Interviewer: The target is the secreted protein Hcp: MPTPAYMTIEGTQQGLLTKGALSEASVGNTWQRGHEDQILVQQISHAITVPGGVQTGQRMHKPVIITKTLDKSSPLINTALSNGESLKNCRIEFFRYSGRGGQELFYTIELKNALIIGVDLLLPHCQDLSTAHFTQLERVHFAYETITWRHEIAGASGYDEWSGDSQL

The starting minibinder is: GKRRRIRRRLRRQSQSYFDEAGKSDAELEAFLDRALALKPGDRAGIVRVAVEAGFESTDDISQLFHSVMSALKELHQ

Here is the predicted structure of the unmutated complex.
């Protein structure tokens, strides 16, 4: 079973949007020590594709889409959508269990100069038993200017920009 | 000149999205006019223009957003 990821969002207008998002005041009994200023990411969807032949160097970046529960960051995320607030840094951290126990950070995705371009709220039908174990969810869609991938343990990294202008 | 070349490039970048959405050439031309009238850095305005052109998918909106951002940066260099 995959472990959740944790995300930090810094905006140019509101500052740290995720401040206190996993605190007890925000999520109650599901708060997590050491991640109080992050959101709990339950699903990530992202793709970069190369349509056609490899000679083009053209690739198509798609938005990063996360699924999260409602928390203290949710109103600030909606404000950022409404205001078109630039997000100077969005960091997504992935953890794995180490061989001796405990969790270690092993992979990071970092978006720079991002923009929230969509927020979808879903409360599953409260009388539908097939979704009775779900709670209120929202999906947040991010466009970005640059993306960085790092494997924190092995020391590998990658970088790309959404536009192709700086590629060659 | 420079504005005409930038507009032509933006049209090429946008054409497939308008064609796949079944939108007319007139709608594409209106989108180009509105997009290139924005001030550089008006990120919310660019998203708004794409939505007003009838795009609902954030995949489509984000592609158009980045194409317009690039065009506006070049136009105002």
């Amino acid at each position: 079973m995959p472990t959740p990821a944790y995300m930090t969002i810094e905006g140019t207008q509101q500052g740290l949007l995720t401040k206190g998002a996993l605190s007890e005041a925000s999520v109650g009994n599901t708060w997590q020590r050491g991640h109080e200023d992050q959101i709990l990411v339950q699903q990530i969807s992202h793709a970069i594709t190369v349509p056609g032949g490899v000679q083009t160097g053209q690739r198509m970046h798609k938005p990063v889409i996360i699924t999260k529960t409602l928390d203290k960051s949710s109103p600030l995320i909606n404000t950022a959508l409404s205001n078109g607030e630039s997000l100077k840094n969005c960091r997504i951290e992935f953890f794995r269990y180490s061989g001796r126990g405990g969790q270690e950070l092993f992979y990071t995705i970092e978006l720079k100069n991002a923009l929230i371009i969509g927020v979808d709220l879903l409360l599953p039908h409260c009388q539908d038993l097939s979704t009775a174990h779900f709670t209120q969810l929202e999906r947040v869609h991010f466009a970005y200017e640059t993306i960085t991938w790092r494997h924190e343990i092995a020391g590998a990294s990658g970088y790309d920009e959404w536009s192709g202008d700086s590629q060659l | 000149g420079k504005r005409r070349r930038i507009r032509r490039r933006l049209r090429r970048q946008s054409q497939s999205y308008f064609d796949e959405a079944g939108k007319s050439d007139a709608e594409l031309e209106a989108f180009l006019d509105r997009a290139l009238a924005l001030k550089p850095g008006d990120r919310a305005g660019i998203v708004r223009v794409a939505v007003e052109a009838g795009f609902e998918s954030t995949d489509d909106i984000s592609q158009l957003f980045h194409s317009v951002m690039s065009a506006l940066k070049e136009l105002h260099q």

Designer: All structures and outcomes here are computed predictions, not laboratory measurements.

Interviewer: What does H66I do to the binder?

Designer: H66, in helix 4, lies against target A143 and W162 and hydrogen-bonds to the backbone of target Y144. With isoleucine, predicted binding is reduced, so the start remains the parent sequence. The variant cannot be placed reliably, but losing that hydrogen bond is a plausible cost.

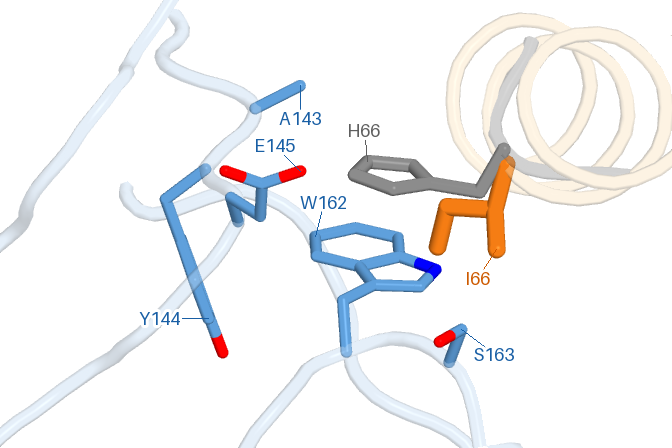
H66I overlaid on the parent's pose, with the old side chain gray, the new one orange, and target A143, Y144 and W162 blue. Throughout, dashed lines are the polar contacts of just the one model drawn; the text follows the consensus of the predictions, so the two can differ.

Interviewer: And R43L, in helix 3?

Designer: R43 hydrogen-bonds to target S86 and the backbones of N113 and A114, and touches L115. The variant is predicted to bind far more tightly and becomes the parent sequence. Leucine rests against target N113 and L115. Binder V47 gains target L115 and I117, and binder I61 gains I117, although binder S62 loses target W162 and binder F65 loses L115. A compact nonpolar residue probably lets the helices settle onto this hydrophobic strand.

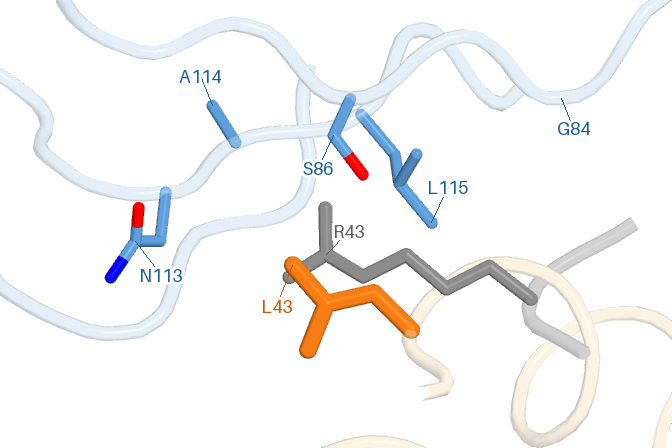
R43L beside target S86, N113, A114 and L115.

Interviewer: What about G41S?

Designer: G41 sits in a binder loop with no lasting target contact. Predicted binding is essentially unchanged, and glycine stays. Serine makes no steady contact either, which likely explains the indifference.

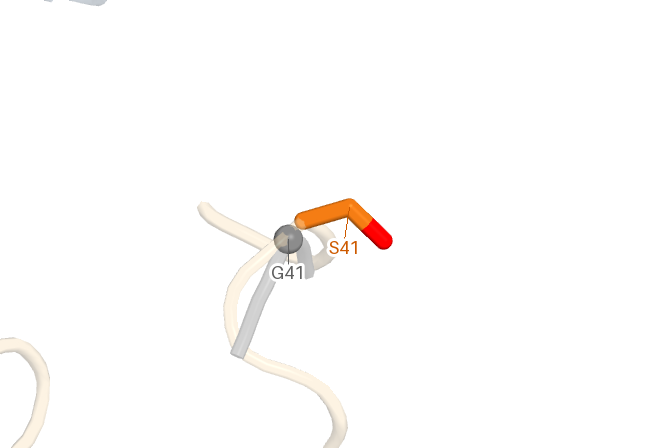
G41S, with no target residue near enough to draw.

Interviewer: How does Q63I+S70H fare?

Designer: In helix 4, Q63 touches target M60 and hydrogen-bonds to the H61 backbone, while S70 only grazes target W162. The modelled interaction gets stronger, and both substitutions are carried forward. I63 lies against target M60 and K62, with a backbone-to-backbone hydrogen bond to H61. H70 reaches target W162 and hydrogen-bonds to the E145 backbone. Added nonpolar packing and histidine's longer reach could both help, though this pair doesn't separate them.

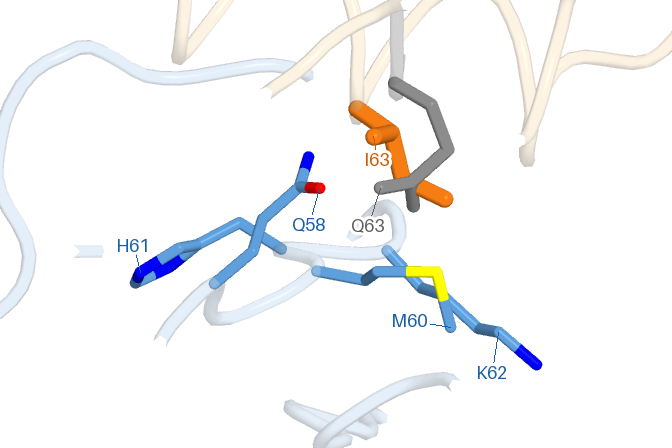
Q63I beside target M60, H61 and K62.

Interviewer: What happens with S62F?

Designer: Binder S62, also in helix 4, hydrogen-bonds to the target's H61 backbone and sits against its K62 and P63. This variant scores far below the parent sequence. Phenylalanine contacts those residues plus target A143 and Y144, but the binder shifts, losing contacts with target Q58 and S86. The ring seems too bulky to fit without displacing the helix.

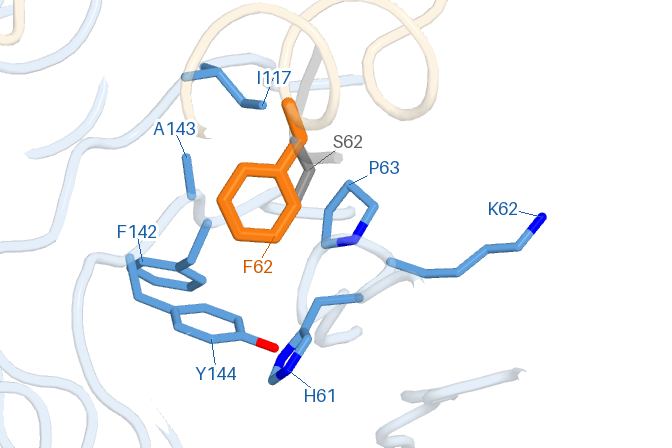
S62F among target H61, K62, P63, A143 and Y144.

Interviewer: And Y17T+M69I?

Designer: Y17, in helix 1, touches target M60, and M69, in helix 4, touches target E145. Predicted binding is improved, making this the parent sequence. T17 hardly reaches M60, I69 keeps the E145 contact, and binder H70 now also leans on E145. Isoleucine may seat this end of helix 4 better, but the gain could come from either substitution.

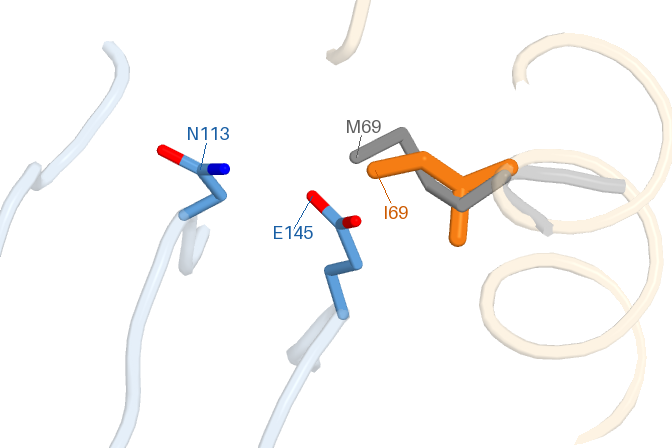
M69I beside target N113 and E145.

Interviewer: What comes of Q13A+I69Y?

Designer: Q13, in helix 1, rests against target Q58 and hydrogen-bonds to it through its own backbone, while I69 meets target E145. The pair is predicted to bind more weakly and is dropped. Alanine scarcely reaches Q58. Tyrosine keeps E145 and hydrogen-bonds to target N113, but binder L43 loses its N113 contact. Either the thinner Q58 contact or crowding by tyrosine could be responsible.

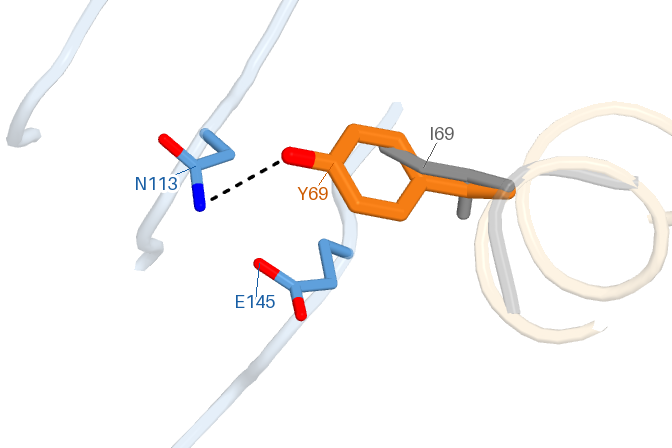
I69Y beside target N113 and E145.

Interviewer: How about I61V+I63S?

Designer: In helix 4, I61 touches target I117, and I63 covers target M60 and K62. The modelled interaction gets weaker, so both isoleucines stay. Valine still reaches I117. Serine keeps M60 and the backbone bond to target H61 but no longer covers K62, which forms a salt bridge with binder D59. Reduced nonpolar surface at either position probably outweighs that bridge.

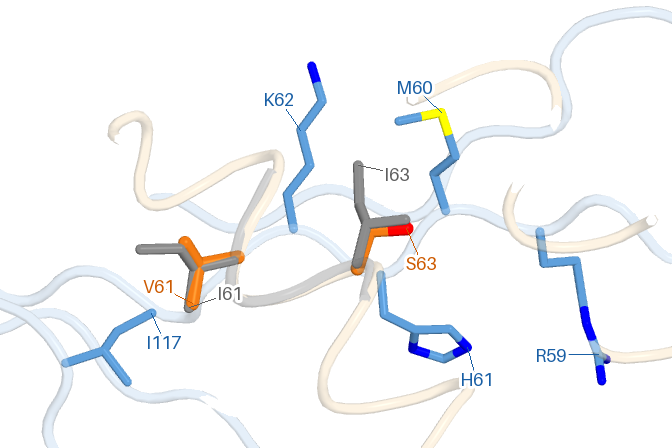
I61V+I63S with target M60, H61, K62 and I117.

Interviewer: What does I69M+H70S do?

Designer: Both parent residues touch target E145, and H70 hydrogen-bonds to its backbone. Restoring the starting residues reduces predicted binding. Methionine still meets E145, but serine only brushes target W162. The missing histidine bond is a likely cause, though methionine may contribute.

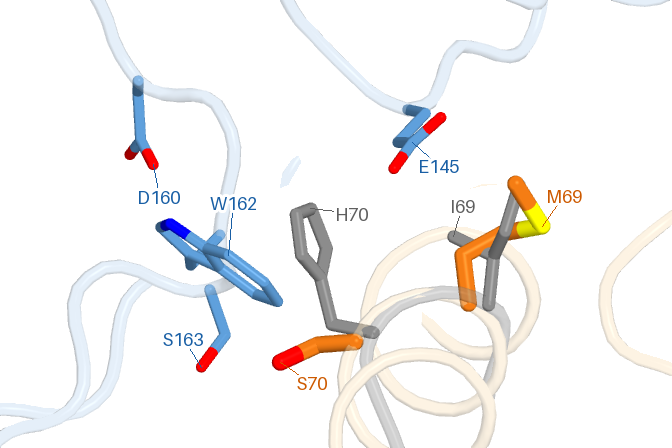
I69M+H70S near target E145, D160 and W162.

Interviewer: And I63L?

Designer: Binder I63 contacts target M60 and K62, and its backbone bonds to that of target H61. Leucine scores below the parent sequence. It touches M60 and H61 but loses both K62 and the backbone bond. Since the two side chains are equal in size and similarly hydrophobic, isoleucine's branching near the backbone appears to matter.

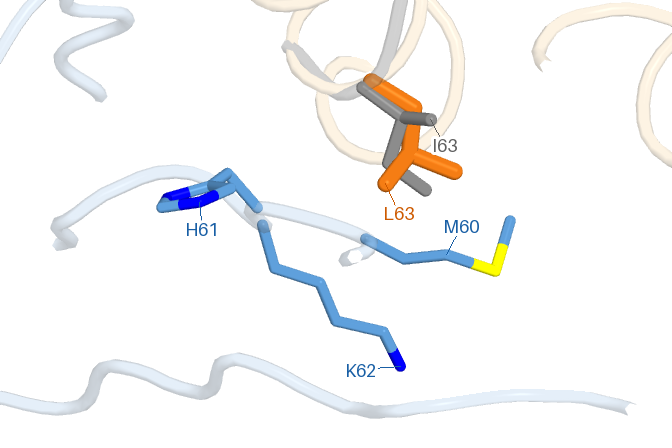
I63L beside target M60, H61 and K62.

Interviewer: What about R9M, in helix 1?

Designer: R9 makes only glancing contact with target D165. Predicted binding stays about the same, and the substitution isn't kept. Methionine lies against target W162 and G164, but these peripheral contacts apparently add little.

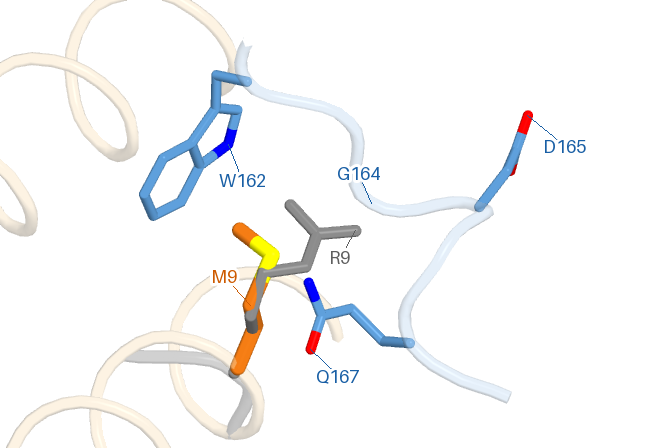
R9M near target W162, G164 and D165.

Interviewer: How does I61V+H66S compare?

Designer: Binder I61 meets target I117. In this parent, H66 nestles against target H61, Y144 and E145, hydrogen-bonding to the E145 backbone and to target D160. The variant is predicted to bind more weakly. Valine retains I117, whereas serine just skims target H61, Y144 and W162 and makes neither bond. Together with H66I, this suggests that histidine's reach and polar ring both matter, although valine may share the blame.

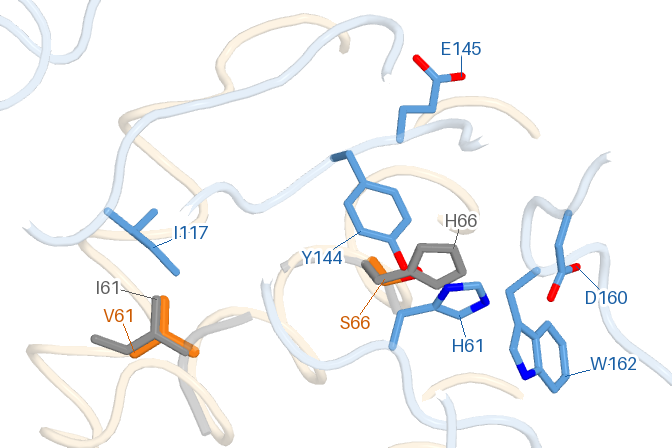
I61V+H66S with target H61, I117, Y144, E145 and D160.

Interviewer: And S16A+G41S?

Designer: S16, in helix 1, is at the edge of contact with target M60, and G41 has no stable partner. The variant scores level with the parent sequence, which stays. Alanine is just as marginal against M60, and the loop serine finds no partner, so neither position seems to bear much load.

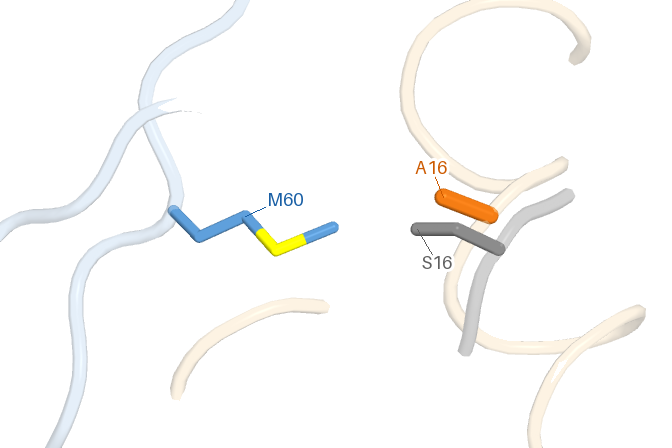
S16A near target M60.

Interviewer: What happens with R9H+R12H?

Designer: In helix 1, R9 grazes target D165, and R12 grazes target T56 and Q58. The modelled interaction is about as strong as before, and the arginines remain. H9 touches target W162 and hydrogen-bonds to the S163 backbone, H12 meets target L168, and binder E74 gains a hydrogen bond to W162. The target's tail may be too mobile to reward these contacts.

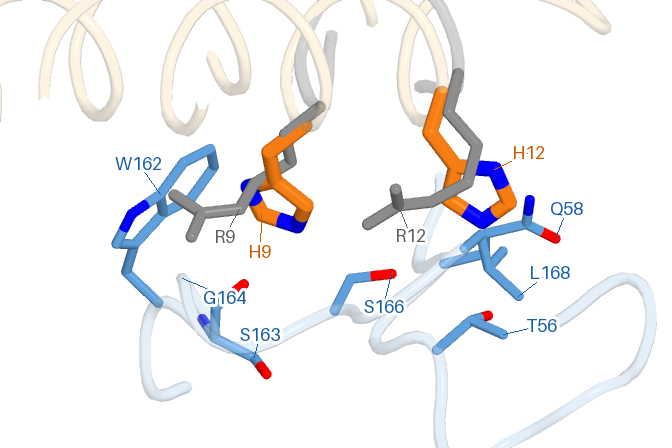
R9H+R12H near target T56, Q58, W162, S163 and L168.

Interviewer: What does S62A do?

Designer: Binder S62 bonds to the target's H61 backbone and touches its K62 and P63. Predicted binding is effectively unchanged, so serine stays. Alanine gives up the bond but fits against target K62, P63 and A143. Alongside S62F, this suggests that small size matters more here than the hydroxyl.

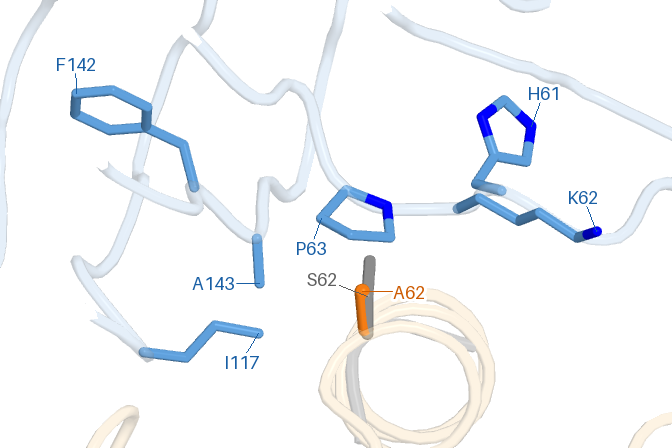
S62A among target H61, K62, P63 and A143.

Interviewer: How about S62E+I69F?

Designer: S62 occupies that same spot by target H61, K62 and P63, and I69 lies against target E145. Predicted binding is greatly reduced. No dependable placement emerges, so contacts cannot explain the result. Glutamate may force bulk and charge into a tight space, and phenylalanine may crowd its surroundings, but neither is tested alone.

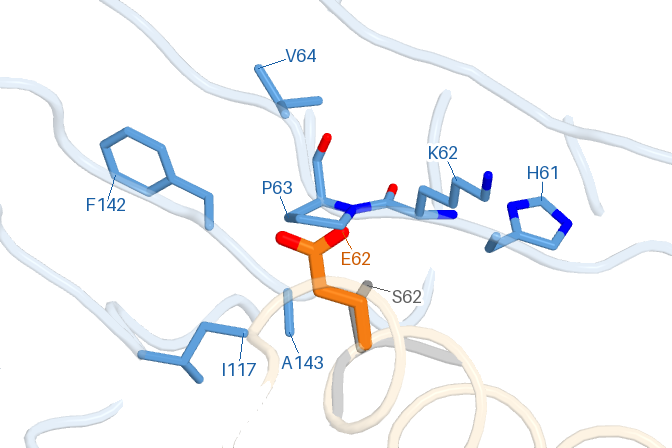
S62E overlaid on the parent's pose, among target H61, K62, P63 and A143.

Interviewer: And F65V+I69K?

Designer: F65, in helix 4, spans target L115, A143 and Y144, while I69 contacts target E145. The modelled interaction gets much weaker, and the parent sequence stands. The variant's position is too uncertain to assign contacts. Valine plausibly leaves a gap over the hydrophobic strands, and any attraction between lysine and E145 fails to rescue the pair.

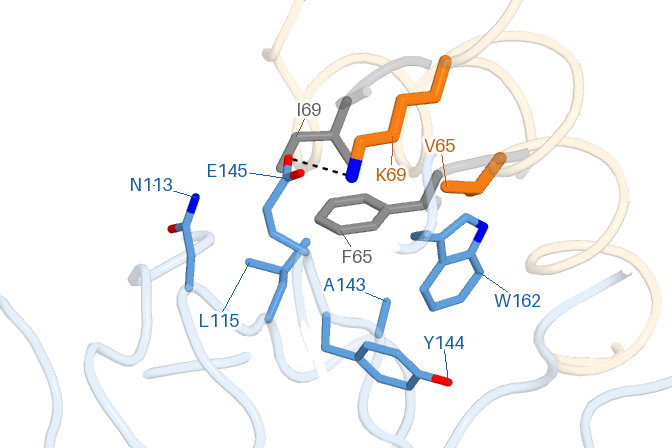
F65V+I69K overlaid on the parent's pose, with target L115, A143, Y144 and E145.

Interviewer: Which design comes out best overall?

Designer: The one carrying Y17T+R43L+Q63I+M69I+S70H: GKRRRIRRRLRRQSQSTFDEAGKSDAELEAFLDRALALKPGDLAGIVRVAVEAGFESTDDISILFHSVIHALKELHQ

It is predicted to bind far more tightly than the start, with a confidently modelled interface.

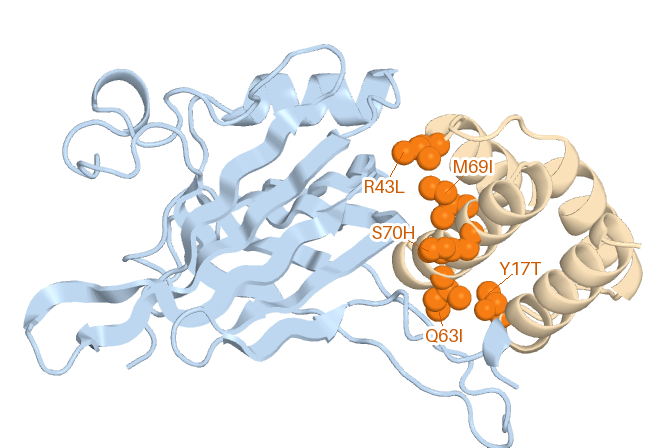
The final complex, with Hcp pale blue, the binder pale orange, and side chains that differ from the start as orange spheres.

Interviewer: What does this target want from a binder?

Designer: The predictions favor an interface carried by helix 4, with support from helix 3. The clearest single gain comes from leucine in place of arginine at binder position 43. Nearby, binder V47, I61 and F65 cover the target's hydrophobic L115, I117 and A143, while binder T58 hydrogen-bonds to target H141.

Against the target loop from M60 to P63, they favor a small serine or alanine at binder position 62 and isoleucine at 63. Around target E145, they favor binder histidines at 66 and 70, which bond to its backbone, with binder K73 forming a salt bridge. Isoleucine appears to suit binder position 69, though the evidence for 61, 65, 69 and 70 comes only from paired substitutions.

In the binder, the predictions argue against bulk at 62, leucine at 63 and replacing H66, and more tentatively against shrinking 61, 63, 65 or 70, or putting aromatic residues or lysine at 69. Changes at binder positions 9, 12, 16 and 41 make little predicted difference, even when they add contacts.